# Computed effects of sequence edits at the interface between a helical minibinder and an RNase P protein

The target is the ribonuclease P protein component from Candidatus Yanofskybacteria.

Target sequence: MIVALSGRNRLAARNDIDEVFKLGKAARGSFLLVKYVLKGAGAVKVAVMVPMSVAKSSVDRNRIKRTMLEAVRVQIGSMQEGCRIVLVAQKGILSEDRDAIAREIVFLIKKANLNNHE

Starting binder sequence: DEEIIDILEIAIAAIEEGNDNIAKGAVRYAIKKSKKESKKIIKTFKKENGGNYKKIKEIIAELLKEIDENDEDYKIVKSFLDELD

Co-folded model of the target and the binder:
Amino acid sequence: MIVALSGRNRLAARNDIDEVFKLGKAARGSFLLVKYVLKGAGAVKVAVMVPMSVAKSSVDRNRIKRTMLEAVRVQIGSMQEGCRIVLVAQKGILSEDRDAIAREIVFLIKKANLNNHE
Amino acid sequence: DEEIIDILEIAIAAIEEGNDNIAKGAVRYAIKKSKKESKKIIKTFKKENGGNYKKIKEIIAELLKEIDENDEDYKIVKSFLDELD
């Protein structure tokens, strides 16, 4: 299933989420925002969000969310342990194809220095 | 500033998707970071979430139950909830 992250990679625990908003940094691309914190060790944890202000149709929001989740899933193995990120679609993403969205996610992970250096 | 706007956008998106834990975390730190501008934030919340006003109040009320009464954040969140009435 291309839309499902493993439970260990889902950003769901309250303390993990609070750390992202309390201490996290942000990086922006052309049509994506990432709010992130790098803390300690453990699985990479991700939440993906598509605001209604960005895509009014639930069909479009679900399509974009699935595309973003697929792209992030591919990157998890190359990200540093302890990464916790909230990835948010921004205006303009509706006109972007799957490959453009994936490239932007790769770009943001590099910009935020979340890559595994090994 | 842009950080508060970013957190507000995440909070709104989380509420729209029913992601209670992200909604609570984002709302807490949006409230805290907007301290002097709390009335402005309330106006924005009501305008952008008019149809979800009851849900916003419920999430803030649930958040308040989780914060220790002696925590500095308790008073800030309580005041925000009281102003939403």
């Amino acid at each position: 299933m291309i839309v499902a992250l493993s439970g260990r990679n889902r950003l769901a625990a309250r303390n993990d989420i609070d750390e992202v908003f309390k201490l996290g940094k942000a990086a922006r691309g052309s049509f994506l925002l990432v709010k992130y914190v790098l803390k300690g060790a453990g699985a990479v944890k991700v939440a993906v969000m598509v605001p209604m202000s960005v895509a009014k149709s639930s069909v479009d929001r679900n399509r974009i969310k699935r595309t973003m989740l697929e792209a992030v899933r591919v990157q998890i193995g190359s990200m540093q342990e302890g990464c916790r990120i909230v990835l948010v679609a921004q205006k303009g993403i509706l006109s972007e194809d799957r490959d453009a969205i994936a490239r932007e996610i790769v770009f943001l992970i590099k910009k935020a220095n979340l890559n595994n250096h090994e | 500033d842009e950080e508060i706007i970013d957190i507000l956008e995440i909070a709104i998106a989380a509420i729209e998707e029913g992601n209670d834990n992200i909604a609570k975390g984002a709302v807490r730190y949006a409230i805290k970071k907007s301290k002097k501008e709390s009335k402005k934030i309330i106006k924005t919340f009501k305008k952008e979430n008019g149809g979800n006003y009851k849900k916003i109040k419920e999430i803030i009320a649930e958040l308040l139950k989780e914060i220790d009464e002696n925590d500095e954040d308790y008073k800030i969140v309580k005041s925000f909830l009281d102003e939403l009435d």

Every structure and every binding effect described here comes from computation; none has been measured in the laboratory.

## Helices 1 and 2 over F21

The first candidate carries the edit A26F. One would expect it, compared with the parent sequence, to bind the target far more weakly, so the parent is kept. A26 sits on binder helix 2, where its small side chain packs against target F21. With phenylalanine there, the modelling yields no trustworthy arrangement, and the new contacts cannot be read. The likely problem is size: a bulky ring replaces a single methyl group at a close contact.

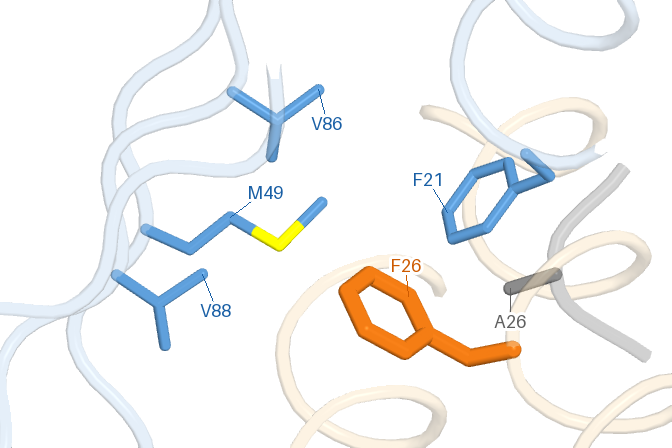
Close-up of A26F, with the old side chain in gray, the new one in orange and target residues F21, M49, V86 and V88 in blue. The close-ups each come from a single predicted structure, whose polar contacts are dashed; the text goes by what most predictions agree on, which may be fewer bonds.

The next candidate makes the edit I10Y on binder helix 1. Its computed effect is strongly unfavorable for binding, and the parent sequence stands. I10 packs on target F21 and V88, a greasy contact made by a compact aliphatic side chain. The tyrosine version gives no dependable pose. Tyrosine is larger and brings a polar hydroxyl, and either property may suit this apolar site poorly.

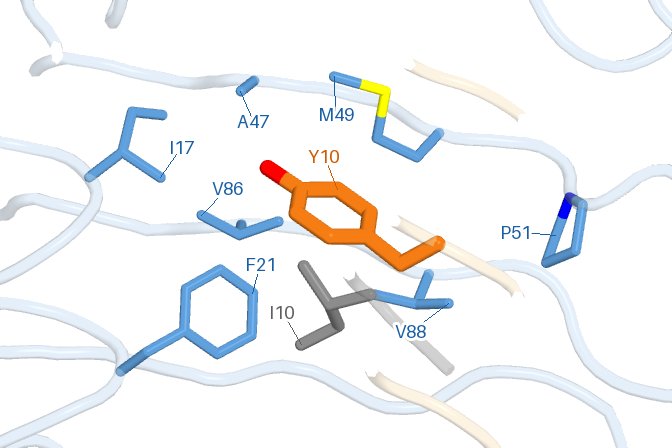
Close-up of I10Y with target residues I17, F21, A47, M49, P51, V86 and V88.

The edit G25S, on binder helix 2, comes next. The resulting binder is likely tighter than the parent, by a plain margin in the predictions, and it becomes the new parent sequence. G25 only grazes target I17, D18 and F21. S25 packs against all three and forms an H-bond to D18. Elsewhere, I7 now also packs on target K35, and K33 gains an H-bond to the backbone of target K22. The inferred benefit is that a small hydroxyl group supplies a polar partner for D18 where glycine has no side chain to offer.

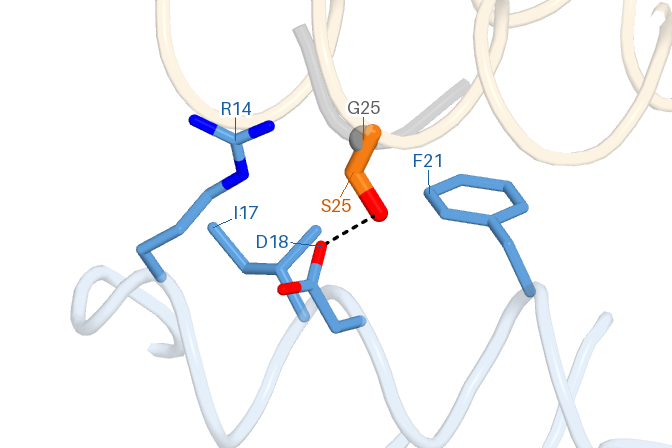
Close-up of G25S with target residues R14, I17, D18 and F21.

## The start of helix 1 and its inner face

E2Q is an edit near the start of binder helix 1. One would expect this candidate to bind the target about as tightly as the parent sequence, which is retained. E2 makes no steady contact with the target, and Q2 does little more than brush target R28. Exchanging a charged side chain for a neutral one probably matters little where so little contact exists.

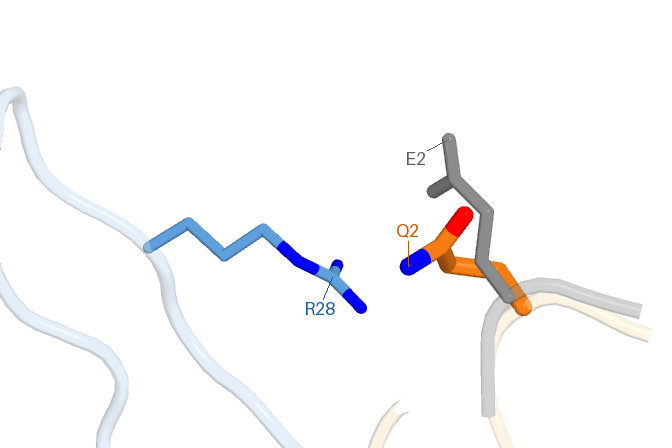
Close-up of E2Q with target residue R28.

Three edits on helix 1 are then combined: E2D, A14T and E16D. The computed effect of the set is strongly unfavorable for binding, and the parent is unchanged. In the parent, E2 is idle, A14 packs on target M49, and E16 packs on target M52 while forming an H-bond to its backbone. The triple variant has no reliable pose. The added bulk and polarity of T14 against M49 are a possible cause, but the set does not separate the three edits.

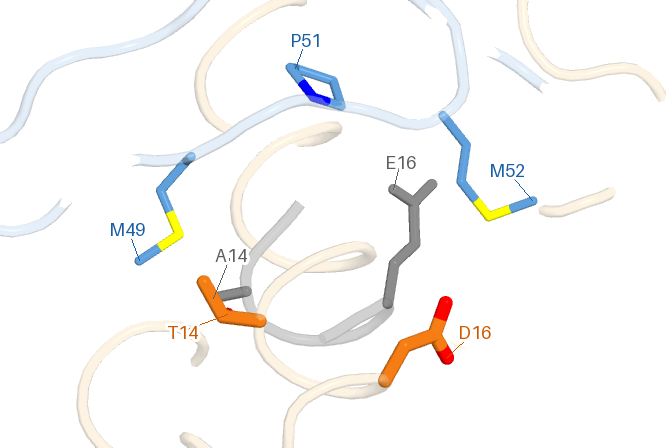
Close-up of E16D and A14T with target residues M49, P51 and M52.

## Charged and aromatic positions along helices 1 and 2

Another candidate combines D6V, E17Q and A26I. It is likely a much looser binder than the parent sequence in these predictions, and it is not carried forward. On helix 1, D6 forms a salt bridge with target R28 and packs on L33. E17 packs on target M49, forms an H-bond to the backbone of V50 and pairs with K65. On helix 2, A26 rests on F21. No credible pose emerges for the variant. Two of the edits remove a negative charge that faces a positive target residue, which may contribute, although the blame cannot be divided.

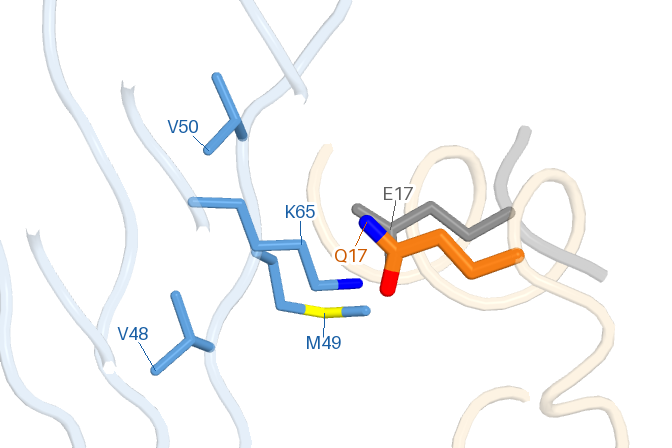
Close-up of E17Q, with the variant laid onto the earlier design's pose and target residues V48, M49, V50 and K65 drawn.

E17K changes the same helix 1 position by itself. One would expect this candidate to bind the target more weakly than the parent, which remains in place. K17 has no steady contact with the target, so the packing on M49, the H-bond to the V50 backbone and the salt bridge with K65 all disappear. The H-bond from K33 to the backbone of target K22 is lost as well. Like charges on K17 and target K65 probably disfavor the old arrangement.

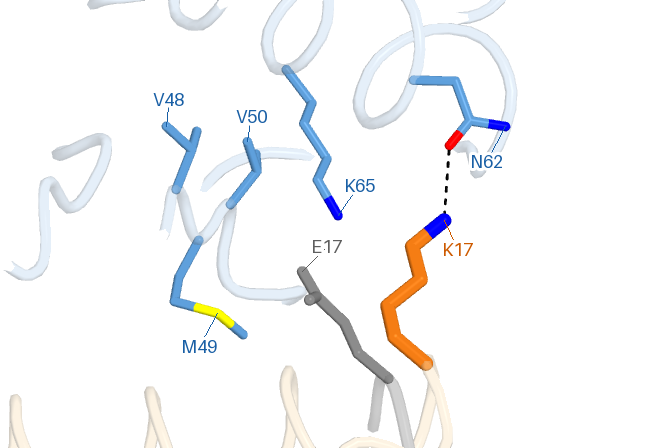
Close-up of E17K with target residues V48, M49, V50, N62 and K65.

D6G, E17R and Y29V are tested together. Their combined effect is computed to be strongly unfavorable for binding, leaving the parent sequence as it was. D6 and E17 provide the salt bridges to target R28 and K65, while Y29, on helix 2, packs on target D18, F21 and K22. The modelled variant adopts no pose worth interpreting. The set removes two acidic groups and an aromatic ring from the interface; any of these losses could matter, and none is isolated.

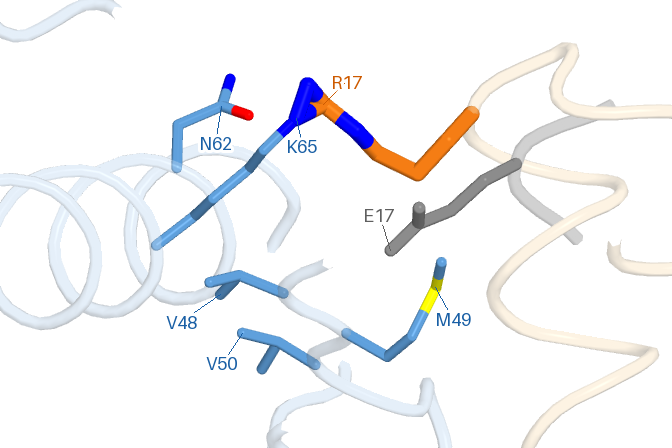
Close-up of E17R with target residues V48, M49, V50, N62 and K65.

The following candidate joins D6S, I10V and K33Q. The binder is likely looser than the parent, by a plain margin in the predictions, and the parent is kept. S6 still packs on target L33 but loses the salt bridge with R28. V10 keeps F21 and V88 and adds V86. Q33 exchanges the K22 backbone H-bond for one to the backbone of F21 and gives up its packing on K22. Binder E2 and E9 both form salt bridges with R28 here, so the lost charge pair is replaced, and the contacts do not clearly account for the weaker prediction.

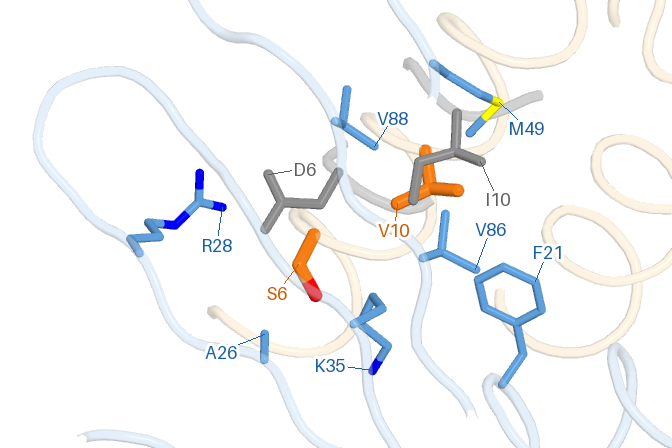
Close-up of I10V and D6S with target residues F21, A26, R28, K35, M49, V86 and V88.

A further triple consists of E3M, A13M and Y29T. One would expect it to bind the target far more weakly than the parent sequence, which is retained. On helix 1, E3 forms a salt bridge with target K35, and A13 packs on M49 and P51. On helix 2, Y29 covers D18, F21 and K22. The model of the variant is too uncertain to show what replaces these contacts. M13 is much larger than alanine and T29 has no ring, so poor fit is a reasonable suspicion, though the edits remain entangled.

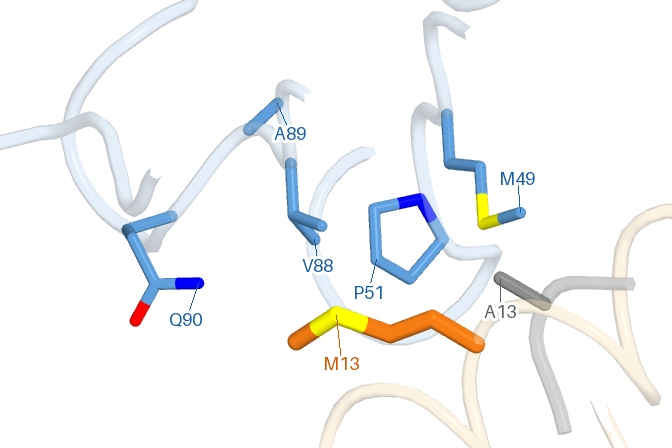
Close-up of A13M with target residues M49, P51, V88, A89 and Q90.

I10L, E17S and Y29H form the next combination. The computed effect is strongly unfavorable for binding, and the parent stays. L10 keeps its packing on target F21 and V88. S17 scarcely meets M49 and loses both the V50 backbone H-bond and the K65 salt bridge. H29 gains an H-bond to the backbone of F21 and still packs on F21 and K22, but no longer on D18. Contacts from E3 to K35, D6 to L33 and I7 to K35 also vanish, while S25 gains an H-bond to R14. The short S17 side chain may be part of the cause, but its share is unknown.

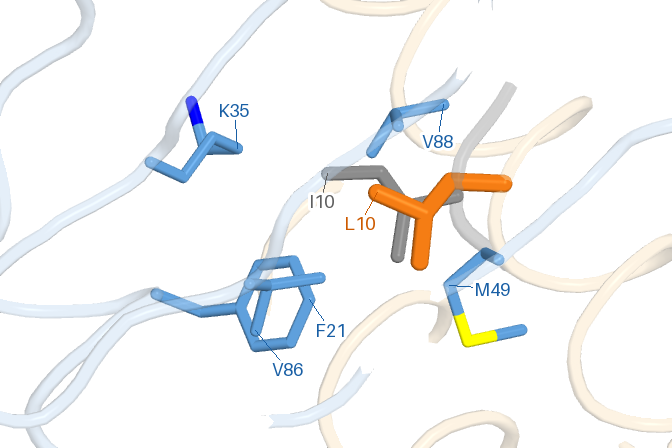
Close-up of I10L with target residues F21, K35, M49, V86 and V88.

## The end of helix 1 and the R14 side

E16D, near the end of helix 1, now appears alone. This binder is likely on par with the parent sequence, which is not replaced. D16 preserves the packing on target M52 and the H-bond to its backbone, and adds packing on P51. I10 gains contacts with L33 and K35, E9 gains a salt bridge with R28, and S25 no longer packs on D18. Aspartate keeps the acidic character of glutamate, which probably explains the small net change. The result also suggests that D16 alone does not account for the failure of the earlier set containing it.

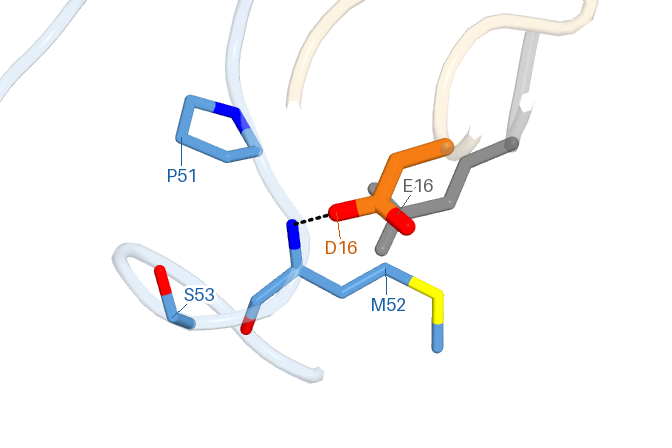
Close-up of E16D with target residues P51, M52 and S53.

Next come A14S, N21Q and A26L in one candidate. One would expect the set to bind the target far more weakly than the parent, which is kept. A14 packs on target M49 and A26 on F21; N21, on helix 2, packs on R14 and forms an H-bond to the backbone of A12. The variant gives no usable pose. L26 places a larger side chain where alanine fits, a plausible but unisolated cause.

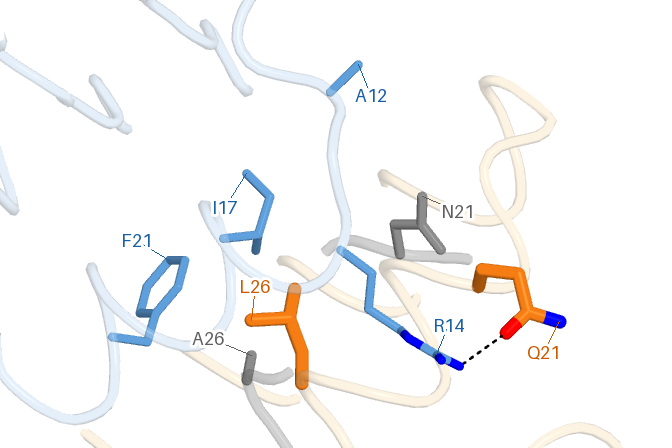
Close-up of N21Q and A26L with target residues A12, R14, I17 and F21.

E16D returns alongside E17N and N21E. The computed effect is favorable for binding, by a plain margin, and this triple variant becomes the new parent sequence. D16 packs on P51 and M52 and retains the M52 backbone H-bond. N17 keeps M49 and the V50 backbone H-bond but gives up the salt bridge with K65. E21 exchanges its predecessor's contacts for a salt bridge with R14. I10 gains L33, while D6 loses L33 and S25 loses its packing on D18. Opposite charges at E21 and R14 offer a likely reason for the gain. Since E16D alone is neutral, the improvement probably involves E17N, N21E or the combination.

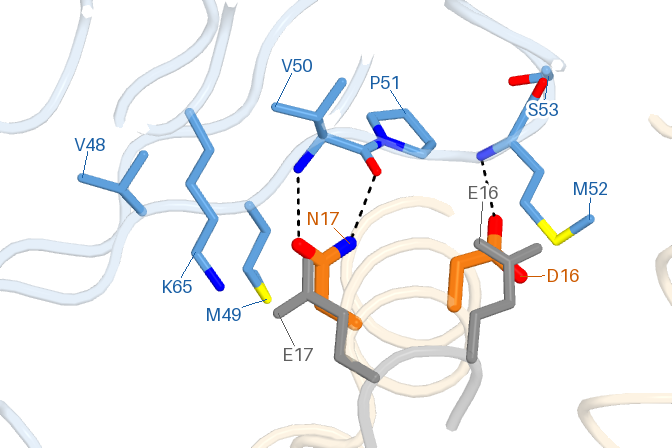
Close-up of E17N and E16D with target residues V48, M49, V50, P51, M52, S53 and K65.

E66R is an edit on binder helix 4. The binder is likely far looser than the parent sequence, which remains unchanged. E66 forms a salt bridge with target R14, whereas R66 has no steady contact. The E21 salt bridge with R14 is lost too, although E9 gains one with R28. Putting a positive charge near R14 probably creates repulsion where there was attraction.

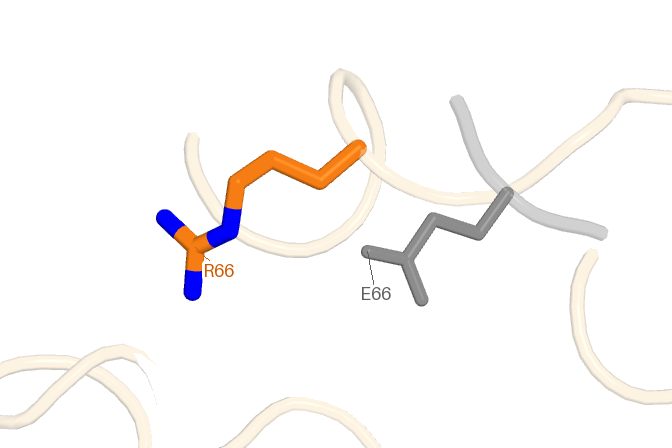
Close-up of E66R, with the old binder laid onto the new pose and no target residue close enough to be drawn.

## Away from the contact surface, and back to I7

I12V, D71S and I76L lie on helix 1, in a loop and on helix 5, respectively. One would expect this candidate to bind the target just as tightly as the parent, which is kept. None of the three positions makes steady target contact before or after the edits, in keeping with the neutral prediction.

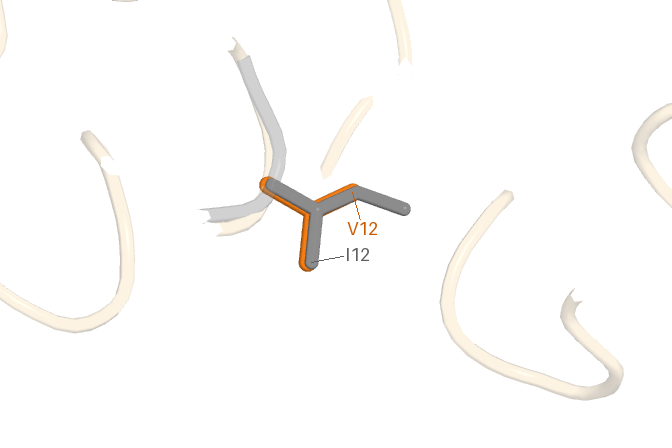
Close-up of I12V, with no target residue close enough to be drawn.

I7M edits a helix 1 position that packs on target F21 and K35. The computed effect is neutral for binding, and the parent sequence stays. M7 keeps F21 but loses K35; S25 also loses its packing on F21, and K33 its packing on K22. Both side chains are apolar, which may be why the exchange is tolerated.

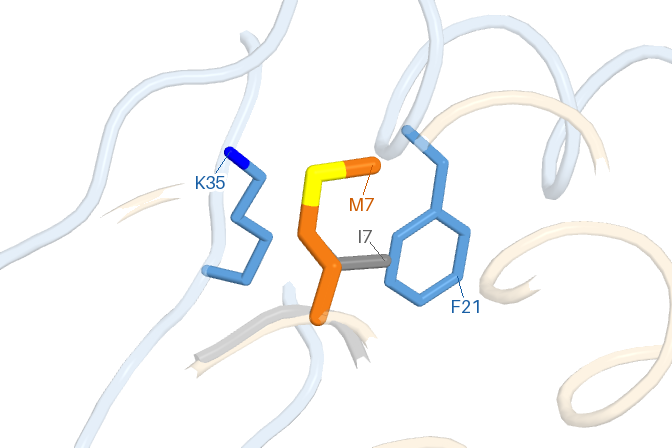
Close-up of I7M with target residues F21 and K35.

## The assembled interface

The best design overall is the starting sequence with G25S, E16D, E17N and N21E. It is predicted to bind far more tightly than the start, with a confidently modelled interface.

Final binder sequence: DEEIIDILEIAIAAIDNGNDEIAKSAVRYAIKKSKKESKKIIKTFKKENGGNYKKIKEIIAELLKEIDENDEDYKIVKSFLDELD

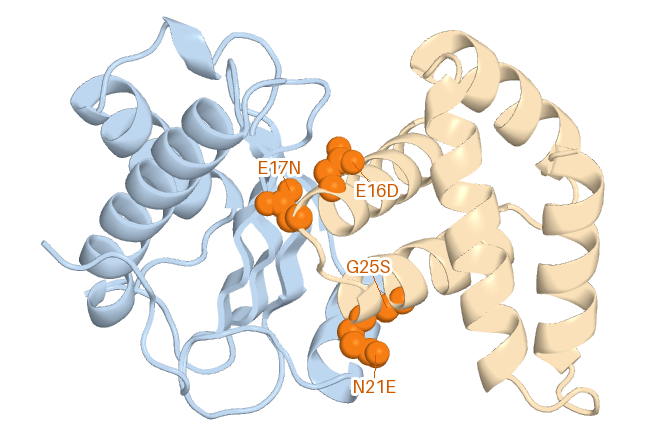
The whole final complex, with the target in pale blue, the binder in pale orange and the side chains that differ from the start as orange spheres.

## What this target wants from a binder

The predictions favor a compact, apolar center over target F21, M49 and V88. Position 26 appears to need a small side chain: phenylalanine alone is strongly unfavorable, and isoleucine and leucine occur only in failing sets. Alanine at 13 and 14 is also the safer choice, though larger or more polar replacements there were never tested alone. Position 10 favors isoleucine over tyrosine; valine and leucine keep the main contacts, but their own effects are unresolved. Position 7 accepts isoleucine or methionine.

Around this center, the predictions favor acidic side chains facing the target's positive residues. E66 opposite R14 has the clearest support, and E21 adds a second partner within a favorable set. D6 facing R28 and E3 facing K35 are sensible to keep, although their replacements were tested only in company. Position 17 should avoid lysine; asparagine works in the best design even without the K65 salt bridge, so backbone H-bonding and packing may suffice there. Position 16 tolerates either acid.

On helix 2, serine at 25 is favored beside D18, and Y29 is best left aromatic, with the caution that its replacements always came with other edits. What to avoid, then, is bulk at 26, positive charge at 17 or 66, and the assumption that a preserved contact guarantees preserved binding.